User: The target is cytidylate kinase from the Asgard group. Its sequence is MPIIAVSGPHGSGKSTAAKTVSELLNYTYISAGQLFREMAKEKGMTLEEFSKRAESNEEIDRYIDNRTLELAKAENGIIVDAQLGGWILRKVADLIIYITAPLKTRIQRIAERENRAIEEIKKETLMREESERHRYQKLYNIDVSDLSIYDVIINTKKYDAADCVDIVMASVKKITKGEKE

The starting design is a 93-residue minibinder: NIEEKYLDKLLAVYEKHKGNLKGGKDAEKEIKGVFDELKAEKGKDGKLDIPPAILVVMYKFKKIADAKTQEEKEAFEAELKKVASKFFNQLLQ

Predicted starting complex, target first:
């Protein structure tokens, strides 16, 4: 059954598209955060404790891969919603999609969603993304700005949520041509 | 809440147009109008913060509007009714 990875930065519309497409296809939806919380619980740690110890551990990648494959055996497809999902799942995923938007656009969306000042969100977002970029490169040898692994890249500056869903659905149907929907 | 409000509006459009293949294009225009109203209420930059349930219904309506046979239309309408019943039952309790 298909394994679809949907990745992208905060404020891009990624999770809305992933959740909607999973419902349309009757696929299992899982987020990286959900998988991460499951791993922490399995090891008997709080999420905070696990986060500190799991910052760079190939074992975590194997857990995510194995858990994703187990969920895919349920004969429904699976959609994995994660920032690094495309990179982590690149060996097993049937389709890897990146949903993004310009930084300015994403900051505006986050600020409106959280009802917070744009300058505050800008500062937090820049610090967060730079820290993530540095950590991912150092710990995983992953350059998150390298989009070459993605089969489809969608910029949501011009596309609203419905447009994004249409594009993702068309992409999934193209790789599952001849399968029942 | 906003999800309930707009799901009700979308279901009303469905009920108005169900069973009419030619009405599919008219239904699609009305659905787009409802969606545009929702986006305006959430603000321009909030247009991607749309409840997935709304987007599912919109997608199903598009399939109904694009259906080429009455059999296809009825199959897609059954799918939409199933989805709407899931959400509607939760609202009605």
């Amino acid at each position: 059954m298909p394994i679809i990875a949907v990745s992208g930065p905060h404020g891009s519309g990624k999770s809305t598209a992933a959740k909607t497409v999973s419902e349309l296809l009757n696929y299992t939806y899982i987020s990286a955060g959900q998988l991460f919380r499951e791993m922490a619980k399995e090891k008997g740690m709080t999420l905070e404790e696990f986060s500190k110890r799991a910052e760079s551990n190939e074992e975590i990648d194997r857990y995510i891969d194995n858990r994703t494959l187990e969920l895919a055996k349920a004969e429904n497809g699976i959609i994995v919603d994660a920032q690094l999902g495309g990179w982590i799942l690149r060996k097993v995923a049937d389709l890897i999609i990146y949903i993004t938007a310009p930084l300015k656009t994403r900051i505006q969306r986050i600020a409106e969603r959280e009802n917070r000042a744009i300058e505050e969100i800008k500062k937090e977002t820049l610090m967060r993304e730079e820290s993530e970029r540095h950590r991912y490169q150092k710990l995983y040898n992953i350059d998150v700005s390298d989009l070459s692994i993605y089969d489809v890249i969608i910029n949501t500056k011009k596309y609203d949520a419905a447009d994004c869903v249409d594009i993702v659905m068309a992409s999934v149907k193209k790789i599952t041509k001849g399968e029942k929907e | 809440n906003i999800e309930e409000k707009y799901l009700d509006k979308l279901l009303a459009v469905y009920e108005k147009h169900k069973g009419n293949l030619k009405g599919g294009k008219d239904a699609e225009k009305e659905i787009k109008g409802v969606f545009d109203e929702l986006k305006a209420e959430k603000g321009k930059d909030g247009k991607l913060d749309i409840p997935p349930a709304i987007l599912v219904v919109m997608y199903k309506f598009k399939k109904i509007a694009d259906a080429k046979t009455q059999e296809e239309k009825e199959a897609f309408e059954a799918e939409l009714k199933k989805v709407a019943s899931k959400f509607f039952n939760q609202l009605l309790q």

What is the site like?

Reply: It is mostly helical. Target residues T16, K19, T20, E23 and L24 form one stretch, and A161, A162, V165, D166, M169 and K173 form another, with D160 in the adjoining loop. Small and nonpolar side chains thus lie among charged ones. All structures here, and all gains, losses and neutral effects, are computed rather than measured.

User: Is the binder's V83Q variant going to bind the target worse?

Reply: No, it is predicted to bind about equally. V83, in binder helix 4, has no stable contact with the target, and the longer glutamine only grazes target E23. Some packing by binder F35, L48 and I50 disappears at no evident cost. The starting design remains the parent sequence, the best so far, on which the next variant is built.

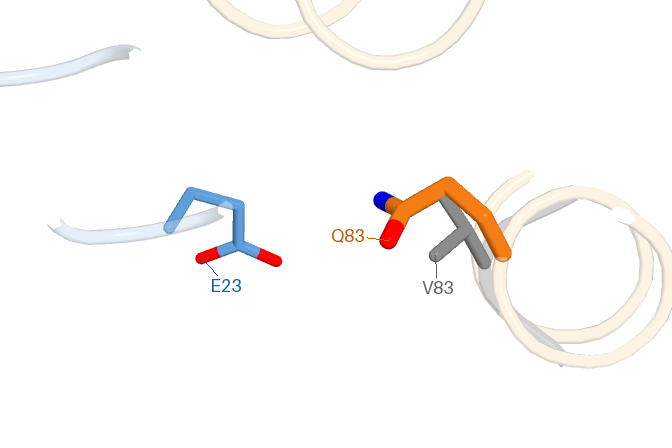
V83Q near target E23, with the old side chain in gray, the new one in orange and the target in blue. Each close-up shows one of several predicted models, with close polar atoms joined by dashes; some don't hold up in repeat predictions, and the text doesn't count them.

User: Evaluate how Y59V compares with the parent sequence.

Reply: It probably underperforms by a wide margin. Y59, in binder helix 3, rests against target L24 and M169 and hydrogen bonds to target K173. With valine, no reliable bound arrangement emerges. Valine has neither the ring's reach nor its hydroxyl, which likely removes both kinds of interaction.

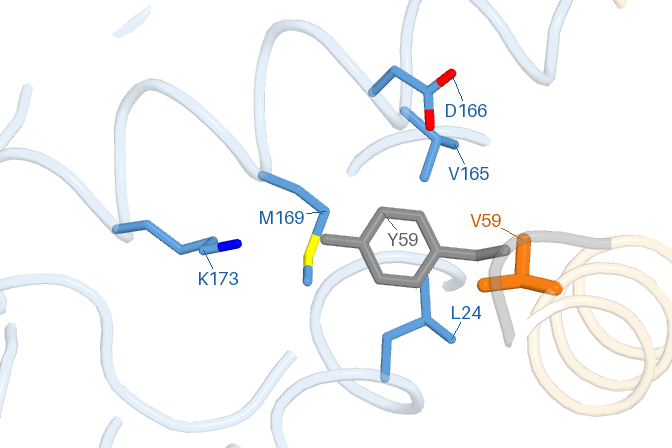
Y59V with target L24, V165, D166, M169 and K173.

User: Can I order F35R without worrying about losing binding?

Reply: Yes, binding is expected to hold steady. F35, in binder helix 2, lies against target D160 and A162, and arginine trades that packing for a salt bridge to D160. Meanwhile, binder K62 still touches target D166 but loses their salt bridge. With no net gain, phenylalanine stays.

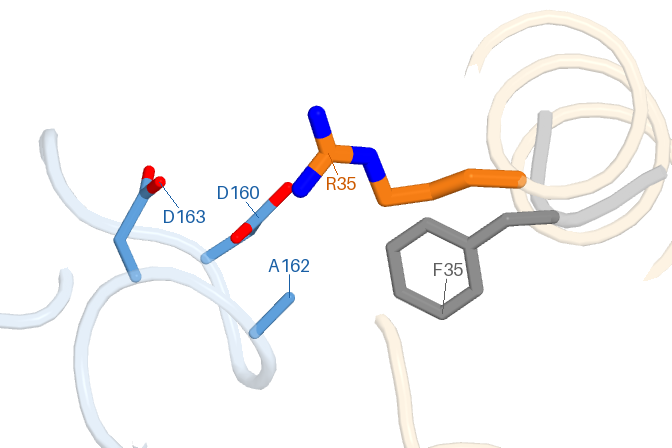
F35R with target D160, A162 and D163.

User: Is binding lost with V56Y?

Reply: Yes, predicted binding declines sharply. V56, in binder helix 3, nestles among target T20, E23 and L24. The tyrosine variant cannot be placed on the target with confidence, plausibly because its ring is too large for the space valine fills.

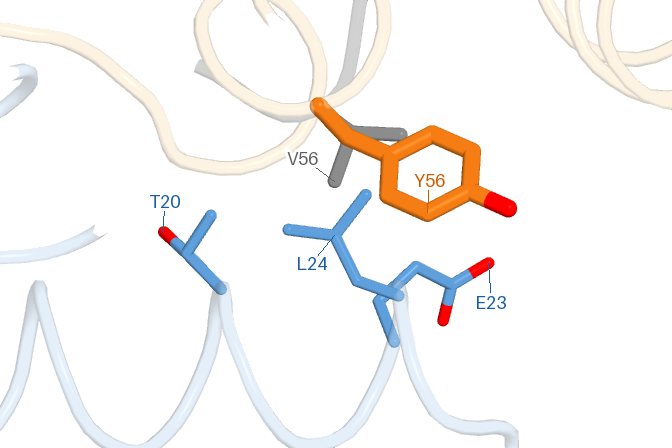
V56Y laid onto the parent sequence's pose, with target T20, E23 and L24.

User: Would F35I be considered an affinity-maturing mutation?

Reply: No, computed affinity stays flat. Isoleucine gives up the ring's contacts with target D160 and A162, and binder I50 comes away from target A161. The aromatic packing therefore looks dispensable, though the parent sequence is unchanged.

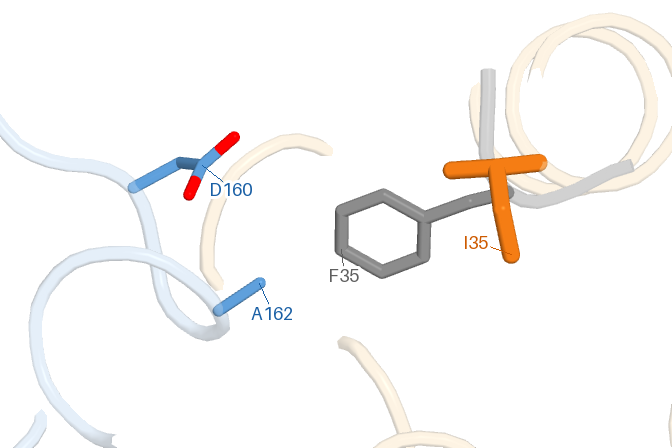
F35I with target D160 and A162.

User: Is the V56Q variant going to bind worse?

Reply: Yes, it is predicted to bind worse. Where valine fits against target T20, E23 and L24, glutamine yields no dependable complex. A longer, polar side chain may be hard to bury there without partners for its amide.

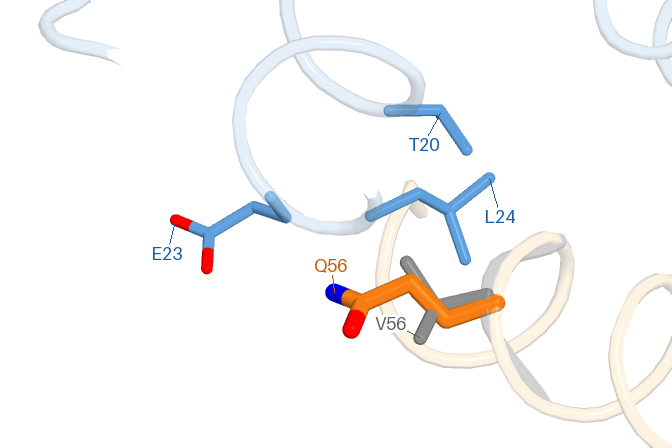
V56Q with target T20, E23 and L24.

User: How does K32A compare with the parent sequence?

Reply: It probably outperforms it. Neither lysine nor alanine at this position in binder helix 2 keeps contact with the target, and the only interface change is that binder D45 leaves target R109. The contacts don't explain the gain, although alanine's preference for helices may help. K32A joins the parent sequence.

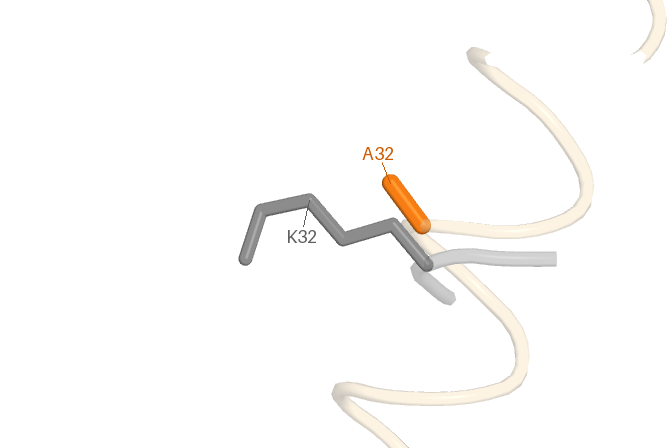
K32A, with no target residue close enough to be drawn.

User: With K32A in place, can I order V83Q without worrying about binding?

Reply: No, predicted binding drops. Neither valine nor glutamine engages the target here, while binder F35 loses its packing against target D160 and A162. That is an uncertain explanation, since F35I sheds the same contacts harmlessly. A mutation that is neutral in one background can be costly in another.

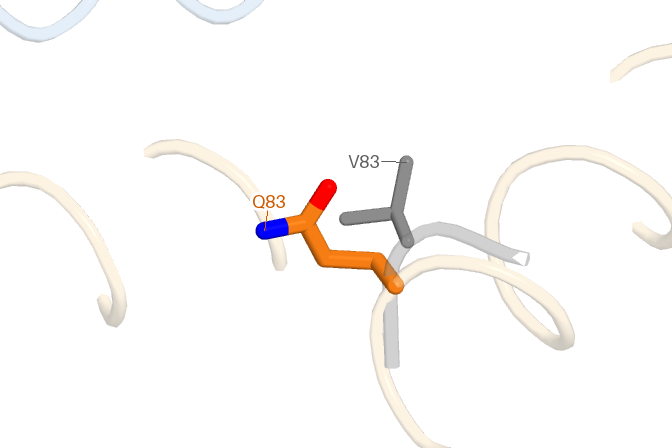
V83Q in the K32A background, with no target residue near enough to show.

User: Is binding lost with F61L?

Reply: No, modelled binding improves. Position 61 is in binder helix 3, but neither side chain makes lasting contact with the target. Binder D45 regains its contact with target R109. The smaller leucine might let the helix settle differently within the binder, an indirect effect. The parent sequence now carries K32A and F61L.

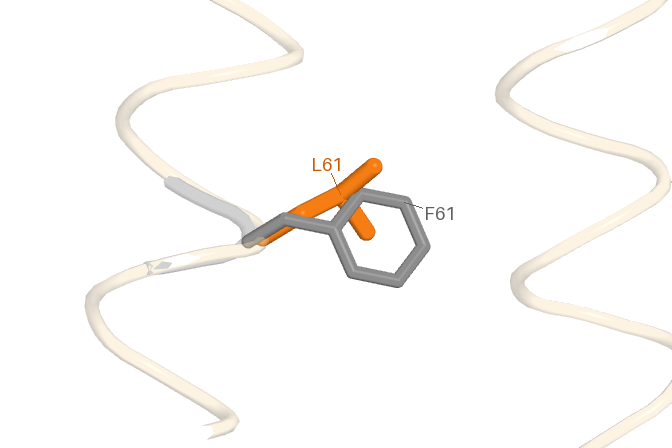
F61L, with no target residue within drawing range.

User: Would V56W count as affinity maturation?

Reply: No, it severely erodes predicted affinity. Valine's fit against target T20, E23 and L24 gives way to a complex with no trustworthy arrangement. As with tyrosine, a bulky ring probably holds the helices apart.

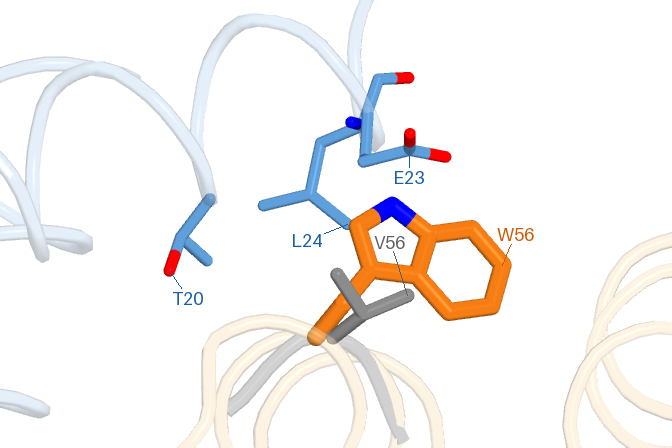
V56W laid onto the parent sequence's pose, with target T20, E23 and L24.

User: Is the L55A variant going to bind the target worse?

Reply: Yes, it is expected to bind far worse. L55, in binder helix 3, spans both stretches of the site, touching target T20, A161 and A162. The alanine variant has no convincing placement. Those target side chains are small, so the binder likely has to supply the bulk that fills the gap.

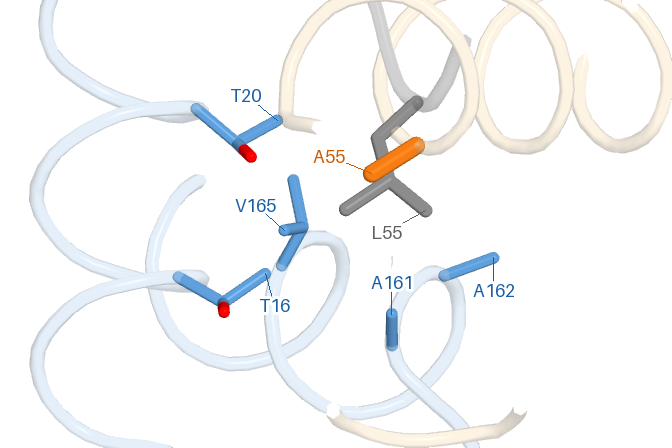
L55A with target T16, T20, A161, A162 and V165.

User: Evaluate K39E against the parent sequence.

Reply: It probably falls far short. K39, in binder helix 2, forms a salt bridge with target D160, whereas glutamate puts a negative charge beside that aspartate. Binder I50 also loses touch with target A161. Turning attraction into repulsion is the likely cause.

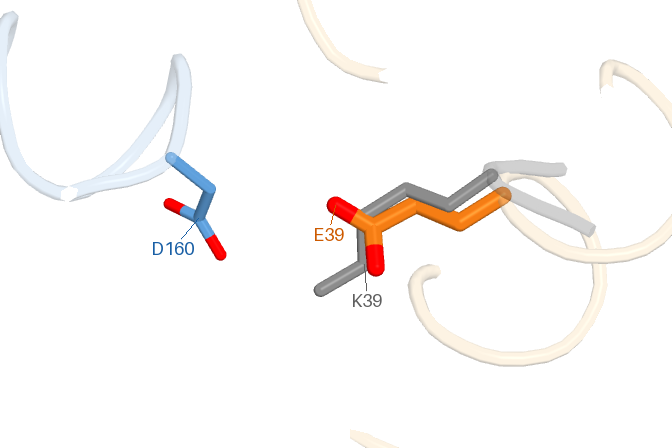
K39E with target D160.

User: Can I order L55I without risking binding?

Reply: No, binding is predicted to drop. Isoleucine keeps leucine's contacts with target T20, A161 and A162 and adds V165, but its neighbors rearrange. Binder Y59 moves from target M169 to V165 and hydrogen bonds to target D166, which loses its salt bridge to binder K62. Branching next to the backbone may distort the fit, so added contacts need not mean a better interface.

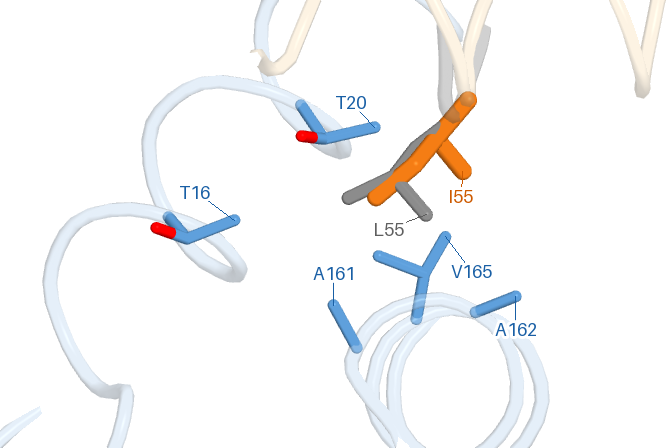
L55I with target T16, T20, A161, A162 and V165.

User: Is binding lost with K42N?

Reply: No, it's preserved in the prediction. Neither lysine nor asparagine at this spot in binder helix 2 holds on to the target, and the other contacts are unchanged. The parent sequence keeps lysine.

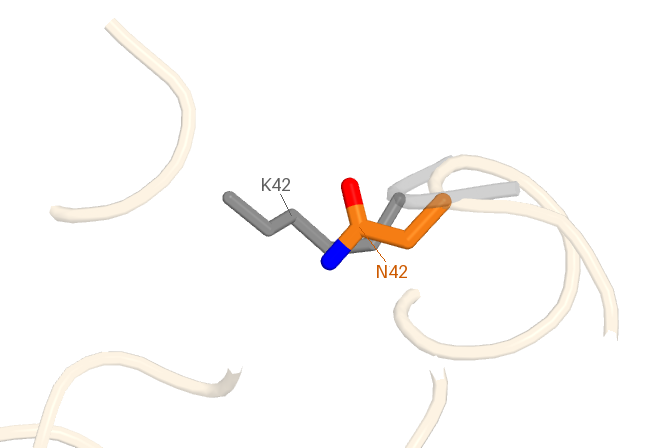
K42N, with no target residue close enough to appear.

User: Would F35N be considered affinity-maturing?

Reply: No, computed affinity falls steeply. Asparagine replaces the packing against target D160 and A162 with a hydrogen bond to D160, the binder shifts, and its D45 leaves target R109. Losing the ring is not a sufficient explanation, given arginine and isoleucine in the starting background. Asparagine is short, polar and poorly suited to helices, so it may unsettle binder helix 2.

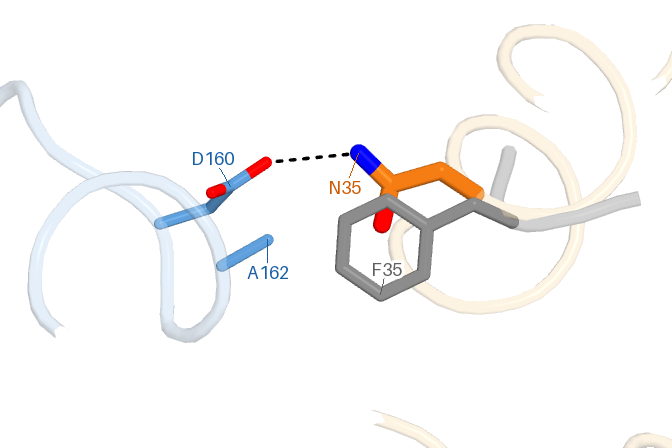
F35N with target D160 and A162.

User: Is the G43H variant going to bind worse?

Reply: No, it is modelled as binding about equally. In this binder loop, glycine and histidine alike just brush target E112. Binder D45 and L48 lose contact with target R109 and D160, respectively, without apparent penalty. The mutation is not carried forward.

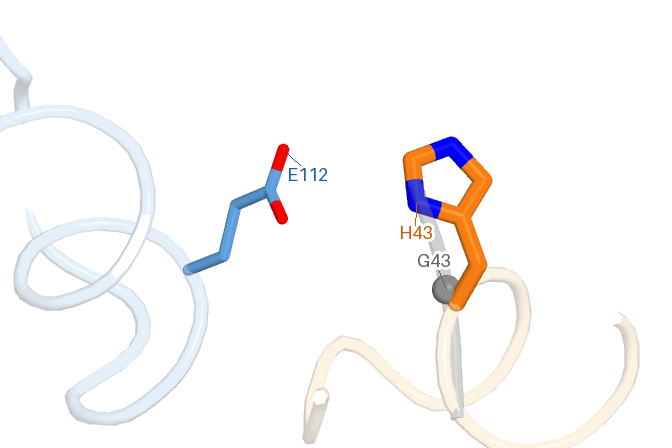
G43H with target E112.

User: Evaluate how V56T affects the binder.

Reply: It probably underperforms the parent sequence. Threonine keeps valine's contact with target E23 but loses T20 and L24, and the backbone hydrogen bond from binder L48 to target T16 disappears. Threonine is nearly valine's shape, with a hydroxyl replacing a methyl, so nonpolar character seems to matter as well as size.

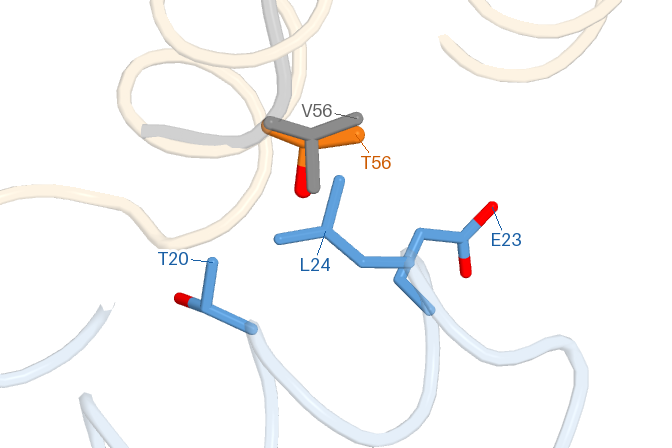
V56T with target T20, E23 and L24.

User: Can I order I50E without worrying about losing binding?

Reply: Yes, binding is predicted to improve. I50, in binder helix 3, touches target A161, while glutamate has no steady target partner. The binder shifts, and its D49 gains a salt bridge with target K19. Binder K39 loses its bridge to target D160, and binder F35 and D45 leave target A162 and R109, respectively. The benefit may come from this repositioning. I50E joins the parent sequence.

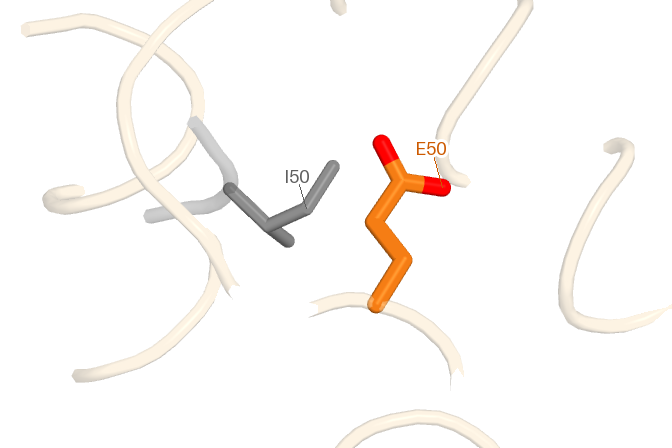
I50E with the old binder laid onto the new pose and no target residue close enough to be drawn.

User: Which design is best overall?

Reply: The one carrying K32A, I50E and F61L, which is predicted to bind far better than the start, with a confidently modelled interface. Its sequence is NIEEKYLDKLLAVYEKHKGNLKGGKDAEKEIAGVFDELKAEKGKDGKLDEPPAILVVMYKLKKIADAKTQEEKEAFEAELKKVASKFFNQLLQ

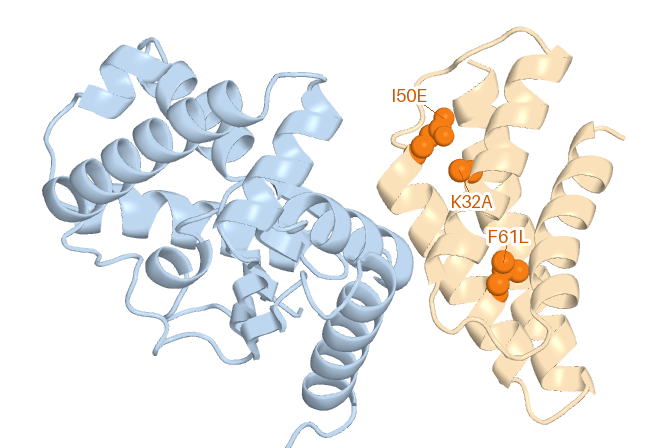
The whole final complex, with the target in pale blue, the binder in pale orange and the side chains changed by K32A, I50E and F61L as orange spheres.

User: What does this target want from a binder?

Reply: The predictions favor a closely fitted, largely nonpolar face on binder helix 3. That means leucine at 55 against target T20, A161 and A162, a small nonpolar valine at 56 against target T20, E23 and L24, and tyrosine at 59 reaching target L24, M169 and K173. Binder P52, M58 and F87 add packing, while binder D49, K62 and K86 form salt bridges with target K19, D166 and E23, respectively, though no variant tests these residues directly.

The predictions disfavor aromatic or polar side chains at binder position 56, shrinking 55 or 59, and even isoleucine at 55. In the pose preceding I50E, they also disfavor an acid at binder position 39, beside target D160, and asparagine at binder position 35, where arginine and isoleucine are tolerated.

None of the favored new side chains, binder A32, E50 and L61, steadily touches the target. The predictions thus favor keeping binder L55, V56 and Y59 intact and seeking gains at surrounding positions that may affect how this face meets the site.